Q: The target is a DUF7480 domain-containing protein from Enterobacterales, possibly one domain of it: MVLRRGITRGMLLLASLLALTGCPGSGDRLRPDETTSVRRTANNEVCFAVHNAQDYQPVFISINPRAIPPSKQKYFLRPPLTVKDAQLCIPSSFYTFASDGQFIVKYILKSRTQSVPTRSVVVGVEVSKGEIYAFPLANNEITR

The starting antibody Fv, numbered sequentially along each chain, is: VH: QVQLQESGPGLVKPSQTLSLTCSFSGFSATNYNYLIGWIRQPSGKGLEWLAYIYLDGDKHYNPSLKSRLTISKDTSKNQVSLKITSVTAADTAVYFCARGNKFQFDYWGQGTLVTVSS VL: DIQMTQSTSSLSASVGDRVTITCRASQRIEQPVAWYQQKPGKAVKLLIYYDVVLASGVPSRFSGSGSGTDYTLTISSLQQEDFATYFCQQSQNDRYTFGQGTKLEIK

The two are predicted to dock like this:
Amino acid sequence: MVLRRGITRGMLLLASLLALTGCPGSGDRLRPDETTSVRRTANNEVCFAVHNAQDYQPVFISINPRAIPPSKQKYFLRPPLTVKDAQLCIPSSFYTFASDGQFIVKYILKSRTQSVPTRSVVVGVEVSKGEIYAFPLANNEITR
Amino acid sequence: QVQLQESGPGLVKPSQTLSLTCSFSGFSATNYNYLIGWIRQPSGKGLEWLAYIYLDGDKHYNPSLKSRLTISKDTSKNQVSLKITSVTAADTAVYFCARGNKFQFDYWGQGTLVTVSS
Amino acid sequence: DIQMTQSTSSLSASVGDRVTITCRASQRIEQPVAWYQQKPGKAVKLLIYYDVVLASGVPSRFSGSGSGTDYTLTISSLQQEDFATYFCQQSQNDRYTFGQGTKLEIK
């Protein structure tokens, strides 16, 4: 009890000093980003693996060339896309990854039937000579 | 921990310039996905957005107040400042700064009361 | 300018009640709507963003819905800590406007 009481007395003094300097805010308000793999299908769709997919479906997606400033990025609410067979596939009719270069793809998944947290996913996508690869984004491009 | 703290003069006389500073921490001042906005609330009333600045410097102002507002950032100090010229009693409010992105503000300061009175 | 109208300024309810707070836009909105909670002496708190997404740490009894002009915040089983003022917010055309607020009070 002495160590715990001694810590308590020191903790009370530290708590008073913290109150004088202000308290930190609550934790992060936006969900931390996950990442995943990307591939091109035989049907020329671009598909992202969805681990533990359950009944999660997209409620938001943003696809932009990496060079587009954040203030000018484009997005879709309630996109006409479906997670099926543990994948979120982007048909070319929705978005064409036409030119070589780097893209940032972000989407939010929400369960339709269960009260579970939403999932935020961000993927760096590189297109080179028709091939498609995931690449690591910079720290200032992801929510941790 | 993300933190935002407003500082301001408390009391300002009519026709003077109100200067406010938002000091922030717990996220990178070079994360250009973030913006800092200023919102005010007169006593017993709703919230009014004033301006925001992206951390890359892109600015937007409430059009009804734009001629009186100047927002700026000092990245080296993790600060965003707002100036409001030619204040009147109608500018008496609690002033909040908040971090956000294009669509919403996910962290708010506690607010600082500014009273405009002779 | 898009005005956001919360037609109810004050709403009385009991713990355990289902509460619905509405917000109407003066014209159709194509940008996300957010919802905020404000308590005296506390920082304003984001509850809902992208119309329907709960902010981190927000209890699952909160939900957002709506599209176009009509938006709703629902609290499925009201708790003591939920008595506060609630604001909606729109972001169309790089301009933010807030509803006037709905104060949720103990009945």

A: All structures and binding outcomes here are computed predictions, not measurements.

Q: How would you categorise light-chain Gln31 to Thr: affinity-enhancing, affinity-reducing or affinity-neutral?

A: Affinity-enhancing, by prediction, so it becomes the working design. Gln31 lies against target Tyr75 and hydrogen-bonds to it, whereas the shorter threonine only grazes target Tyr75 and Leu77. These reduced contacts do not explain the gain.

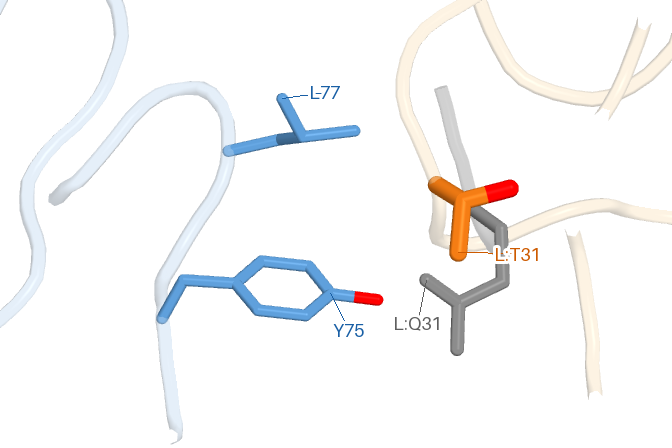
Light-chain Gln31 to Thr, with the old side chain gray, the new one orange, and target Tyr75 and Leu77 blue. In every panel, a dashed line is a polar contact in that particular model; the discussion ignores those that don't recur across predictions.

Q: Up, down or flat: how does heavy-chain Tyr54 to Ser affect predicted binding?

A: Down, so Tyr54 stays. This CDR-H2 tyrosine rests on target Ser71 in a short helix, while serine, probably too small to reach, makes no lasting contact. Heavy-chain Asp58 also loses its salt bridge to target Lys72, and heavy-chain Lys102 leaves target Tyr75.

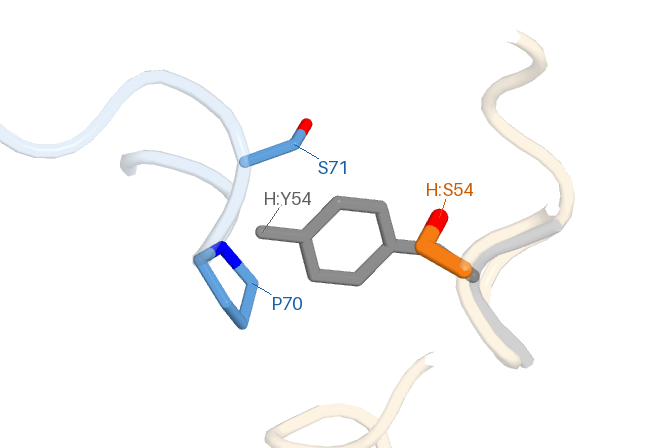
Heavy-chain Tyr54 to Ser, with target Pro70 and Ser71.

Q: In which direction does heavy-chain Asn33 to Tyr push binding?

A: Nowhere much in the prediction, and the working design stands. Asn33, in CDR-H1, touches target Pro70 and hydrogen-bonds to the backbone of target Asn140. Tyrosine spreads across target Pro70, Gln73 and Glu141 and bonds to Gln73 instead, apparently an even trade.

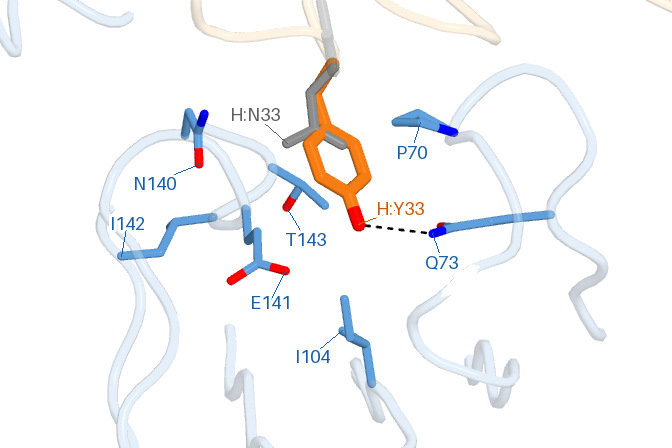
Heavy-chain Asn33 to Tyr, with target residues including Pro70, Gln73, Asn140 and Glu141.

Q: True or false: heavy-chain Asn33 to Asp strengthens binding.

A: False; predicted binding weakens, and Asn33 remains. Aspartate loses the bond to target Asn140, though heavy-chain Asn31 picks one up, and it merely brushes target Pro70, Gln73 and Glu141. Its side chain cannot donate a hydrogen bond, and its negative charge may sit poorly near that glutamate.

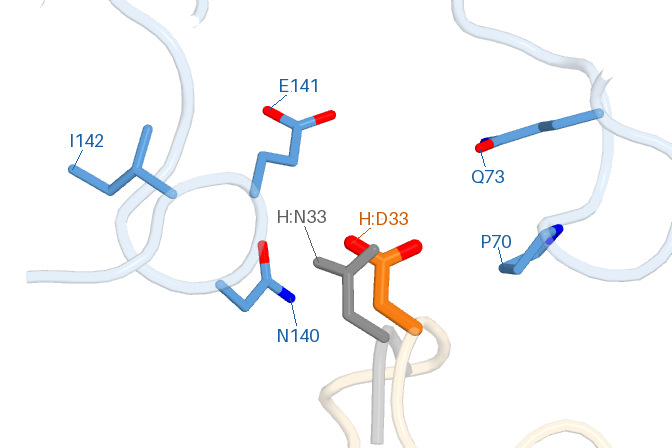
Heavy-chain Asn33 to Asp, with target residues including Pro70, Gln73, Asn140 and Glu141.

Q: Would I regret ordering light-chain Pro32 to Ile together with light-chain Ala55 to Trp?

A: Probably; modelled binding gets far worse, and neither is kept. Isoleucine preserves proline's contact with target Leu77, but tryptophan loses alanine's with target Arg29. The antibody shifts, separating heavy-chain Asp106 from target Leu30 and heavy-chain Tyr107 from target Asp28. The bulky tryptophan may not fit, or CDR-L1 may need proline's rigidity; this variant cannot distinguish the two.

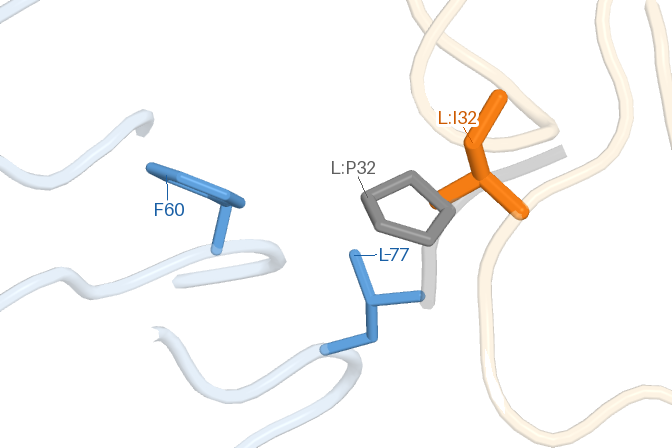
Light-chain Pro32 to Ile, with target Phe60 and Leu77.

Q: In what direction, if any, would heavy-chain Asp56 to Arg plus heavy-chain Phe103 to Leu move binding?

A: Downward, as computed, so both are dropped. Asp56 skims target Pro69, and arginine finds no stable partner. In CDR-H3, Phe103 spans target Phe60 and Tyr75, while leucine reaches only Tyr75. Thinning this aromatic cluster is a plausible cause, though neither replacement is tested alone.

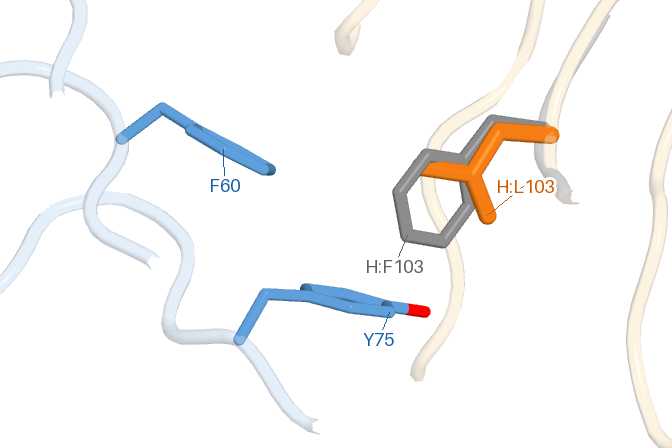
Heavy-chain Phe103 to Leu, with target Phe60 and Tyr75.

Q: Is heavy-chain Asp58 to Glu with heavy-chain Asp106 to Tyr affinity-enhancing, affinity-reducing or affinity-neutral?

A: It is predicted to be affinity-enhancing, and both join the working design. Glu58 keeps the hydrogen bond to target Ser71 but gives up the salt bridge to target Lys72. Asp106 lies against target Arg29 and Leu30, close to the like charge of target Asp28; neutral tyrosine retains just the Leu30 contact. Heavy-chain Tyr107 also engages that leucine, while light-chain Tyr49 lets go. Relief of charge repulsion may explain the gain, but the credit belongs to the pair.

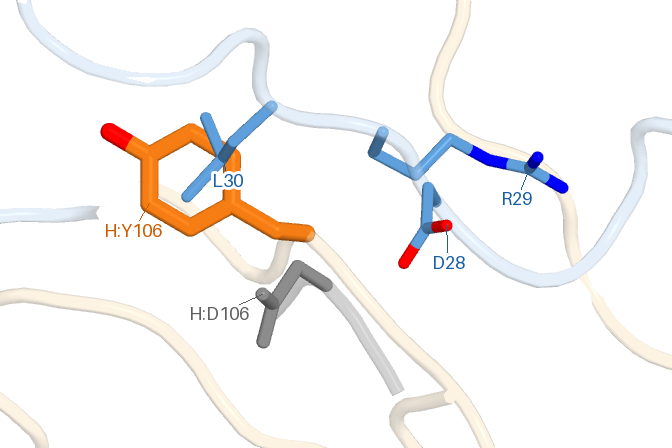
Heavy-chain Asp106 to Tyr, with target Asp28, Arg29 and Leu30.

Q: Up, down or flat for heavy-chain Asp56 to Ile?

A: Up, in the prediction, and it is carried forward. Aspartate hardly reaches target Pro70, whereas isoleucine settles against it, likely because a branched hydrocarbon suits proline's nonpolar ring. Heavy-chain Tyr32 also gains hydrogen bonds to the backbone of target Ala67 and Ile68, although heavy-chain Tyr107 releases target Leu30.

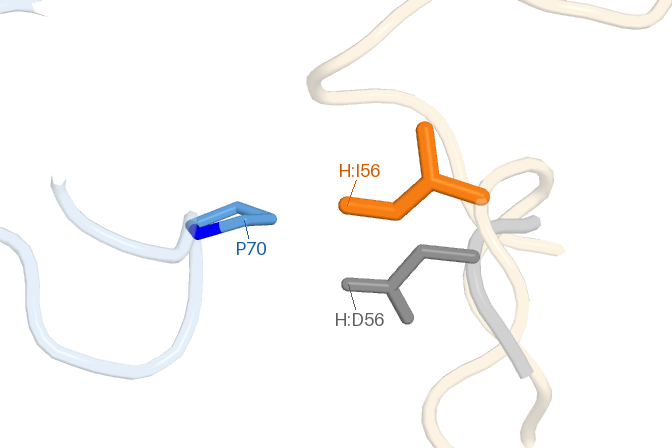
Heavy-chain Asp56 to Ile, with target Pro70.

Q: Which way do heavy-chain Asn31 to Ser and heavy-chain Tyr34 to Arg together push binding?

A: Downward, as modelled, so the working design takes neither. Asn31 hydrogen-bonds to the backbone of target Ile142, while Tyr34 leans on target Leu30 and bonds to target Thr143. Serine only grazes target Asn140, and arginine just reaches the similarly charged target Arg144. Either loss in CDR-H1 could be responsible.

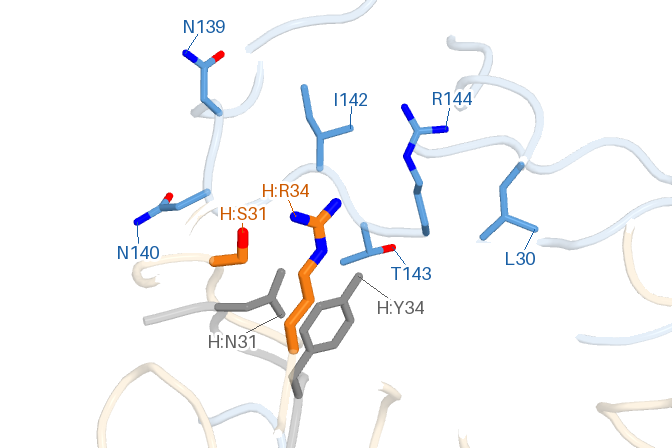
Heavy-chain Tyr34 to Arg and Asn31 to Ser, with target residues including Leu30, Asn140, Ile142, Thr143 and Arg144.

Q: True or false: heavy-chain Arg99 to Thr strengthens binding.

A: False; predicted binding is essentially unchanged, and Arg99 stays. Its salt bridge to target Asp28 disappears, and threonine makes no steady contact. Other residues may compensate: heavy-chain Val2 forms a backbone hydrogen bond with that aspartate, and both it and heavy-chain Phe27 meet target Leu30.

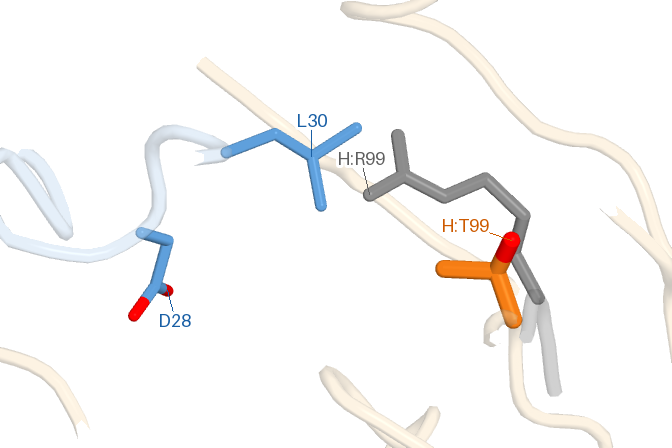
Heavy-chain Arg99 to Thr, with target Asp28 and Leu30.

Q: Is light-chain Tyr50 to Glu something I'd regret ordering?

A: Probably; binding is expected to worsen, so Tyr50 is retained. This CDR-L2 ring covers target Phe60 and Ile108, nonpolar strand residues that probably make poor partners for a charge. Glutamate scarcely touches them, the antibody shifts, and heavy-chain contacts with target Asp28 and Leu30 are lost.

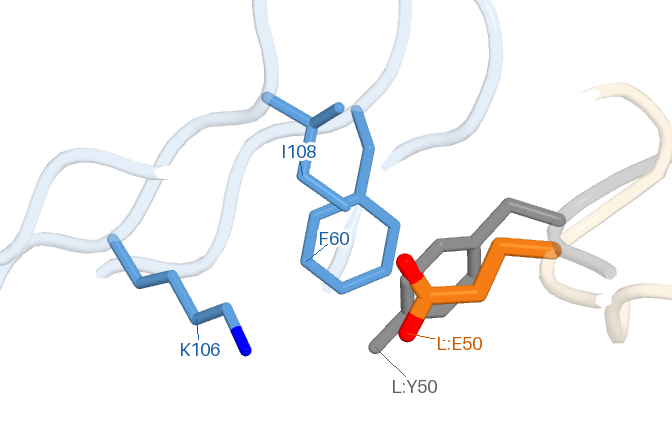
Light-chain Tyr50 to Glu, with target Phe60, Lys106 and Ile108.

Q: In what direction, if any, would heavy-chain His60 to Thr move binding?

A: No direction; computed binding stays about level, and the working design is unchanged. Histidine only brushes target Ser71 and threonine has no steady contact, so there seems little to lose.

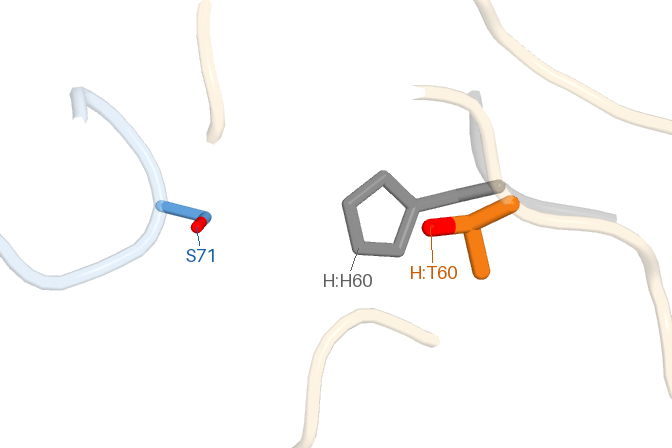
Heavy-chain His60 to Thr, with target Ser71.

Q: How about light-chain Glu30 to Arg: affinity-enhancing, affinity-reducing or affinity-neutral?

A: Affinity-neutral, by prediction, and it is not adopted. Both residues hydrogen-bond to target Tyr75 through their own backbone, which probably explains why reversing the side chain's charge matters so little.

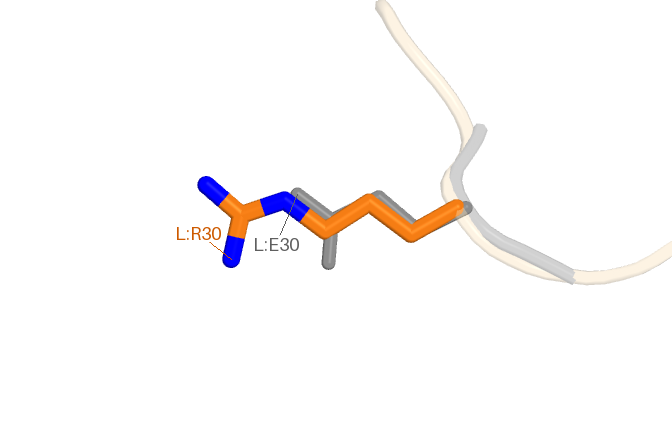
Light-chain Glu30 to Arg, with no target residue close enough to be drawn.

Q: Up, down or flat: how does heavy-chain Tyr54 to Arg affect binding?

A: Sharply down, in the prediction, so tyrosine stays. Tyr54 now rests on target Pro70 and Ser71, while arginine keeps only Pro70. Heavy-chain Thr30 and Tyr32 lose hydrogen bonds to target Asn140 and Ala67 respectively, and new bonds from heavy-chain Tyr107 do not rescue the variant. Together with the serine result, this suggests the site prefers an aromatic ring.

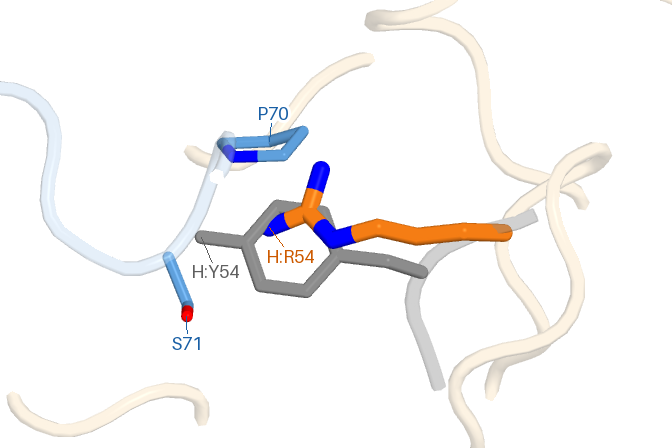
Heavy-chain Tyr54 to Arg, with target Pro70 and Ser71.

Q: Which design comes out best overall?

A: The one carrying light-chain Gln31 to Thr and heavy-chain Asp56 to Ile, Asp58 to Glu and Asp106 to Tyr. It is predicted to bind far better than the start, with a confidently modelled interface.

Its sequence is: VH: QVQLQESGPGLVKPSQTLSLTCSFSGFSATNYNYLIGWIRQPSGKGLEWLAYIYLIGEKHYNPSLKSRLTISKDTSKNQVSLKITSVTAADTAVYFCARGNKFQFYYWGQGTLVTVSS VL: DIQMTQSTSSLSASVGDRVTITCRASQRIETPVAWYQQKPGKAVKLLIYYDVVLASGVPSRFSGSGSGTDYTLTISSLQQEDFATYFCQQSQNDRYTFGQGTKLEIK

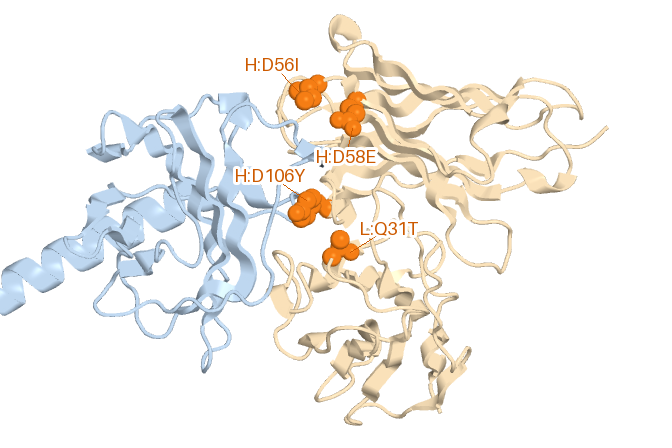
The whole final complex, with the target pale blue, the binder pale orange and side chains that differ from the start as orange spheres.

Q: What does this target want from a binder?

A: The predictions favor aromatic or nonpolar side chains on three patches. Target Pro70 and Ser71 take heavy-chain Tyr54, with heavy-chain Ile56 against the proline and heavy-chain Glu58 bonding to the serine. Target Phe60, Tyr75 and Ile108 take the rings of heavy-chain Phe103 and light-chain Tyr50. Target Leu30 takes heavy-chain Tyr34 and Tyr106. The evidence for heavy-chain Tyr34, Glu58, Phe103 and Tyr106 comes only from paired replacements.

Around these patches, the predictions favor threonine at light-chain position 31 and a neutral hydrogen-bonding side chain at heavy-chain position 33. They disfavor aspartate at heavy-chain positions 33 and 56, serine or arginine in place of heavy-chain Tyr54, glutamate in place of light-chain Tyr50, and enlarging light-chain Pro32 and Ala55 together.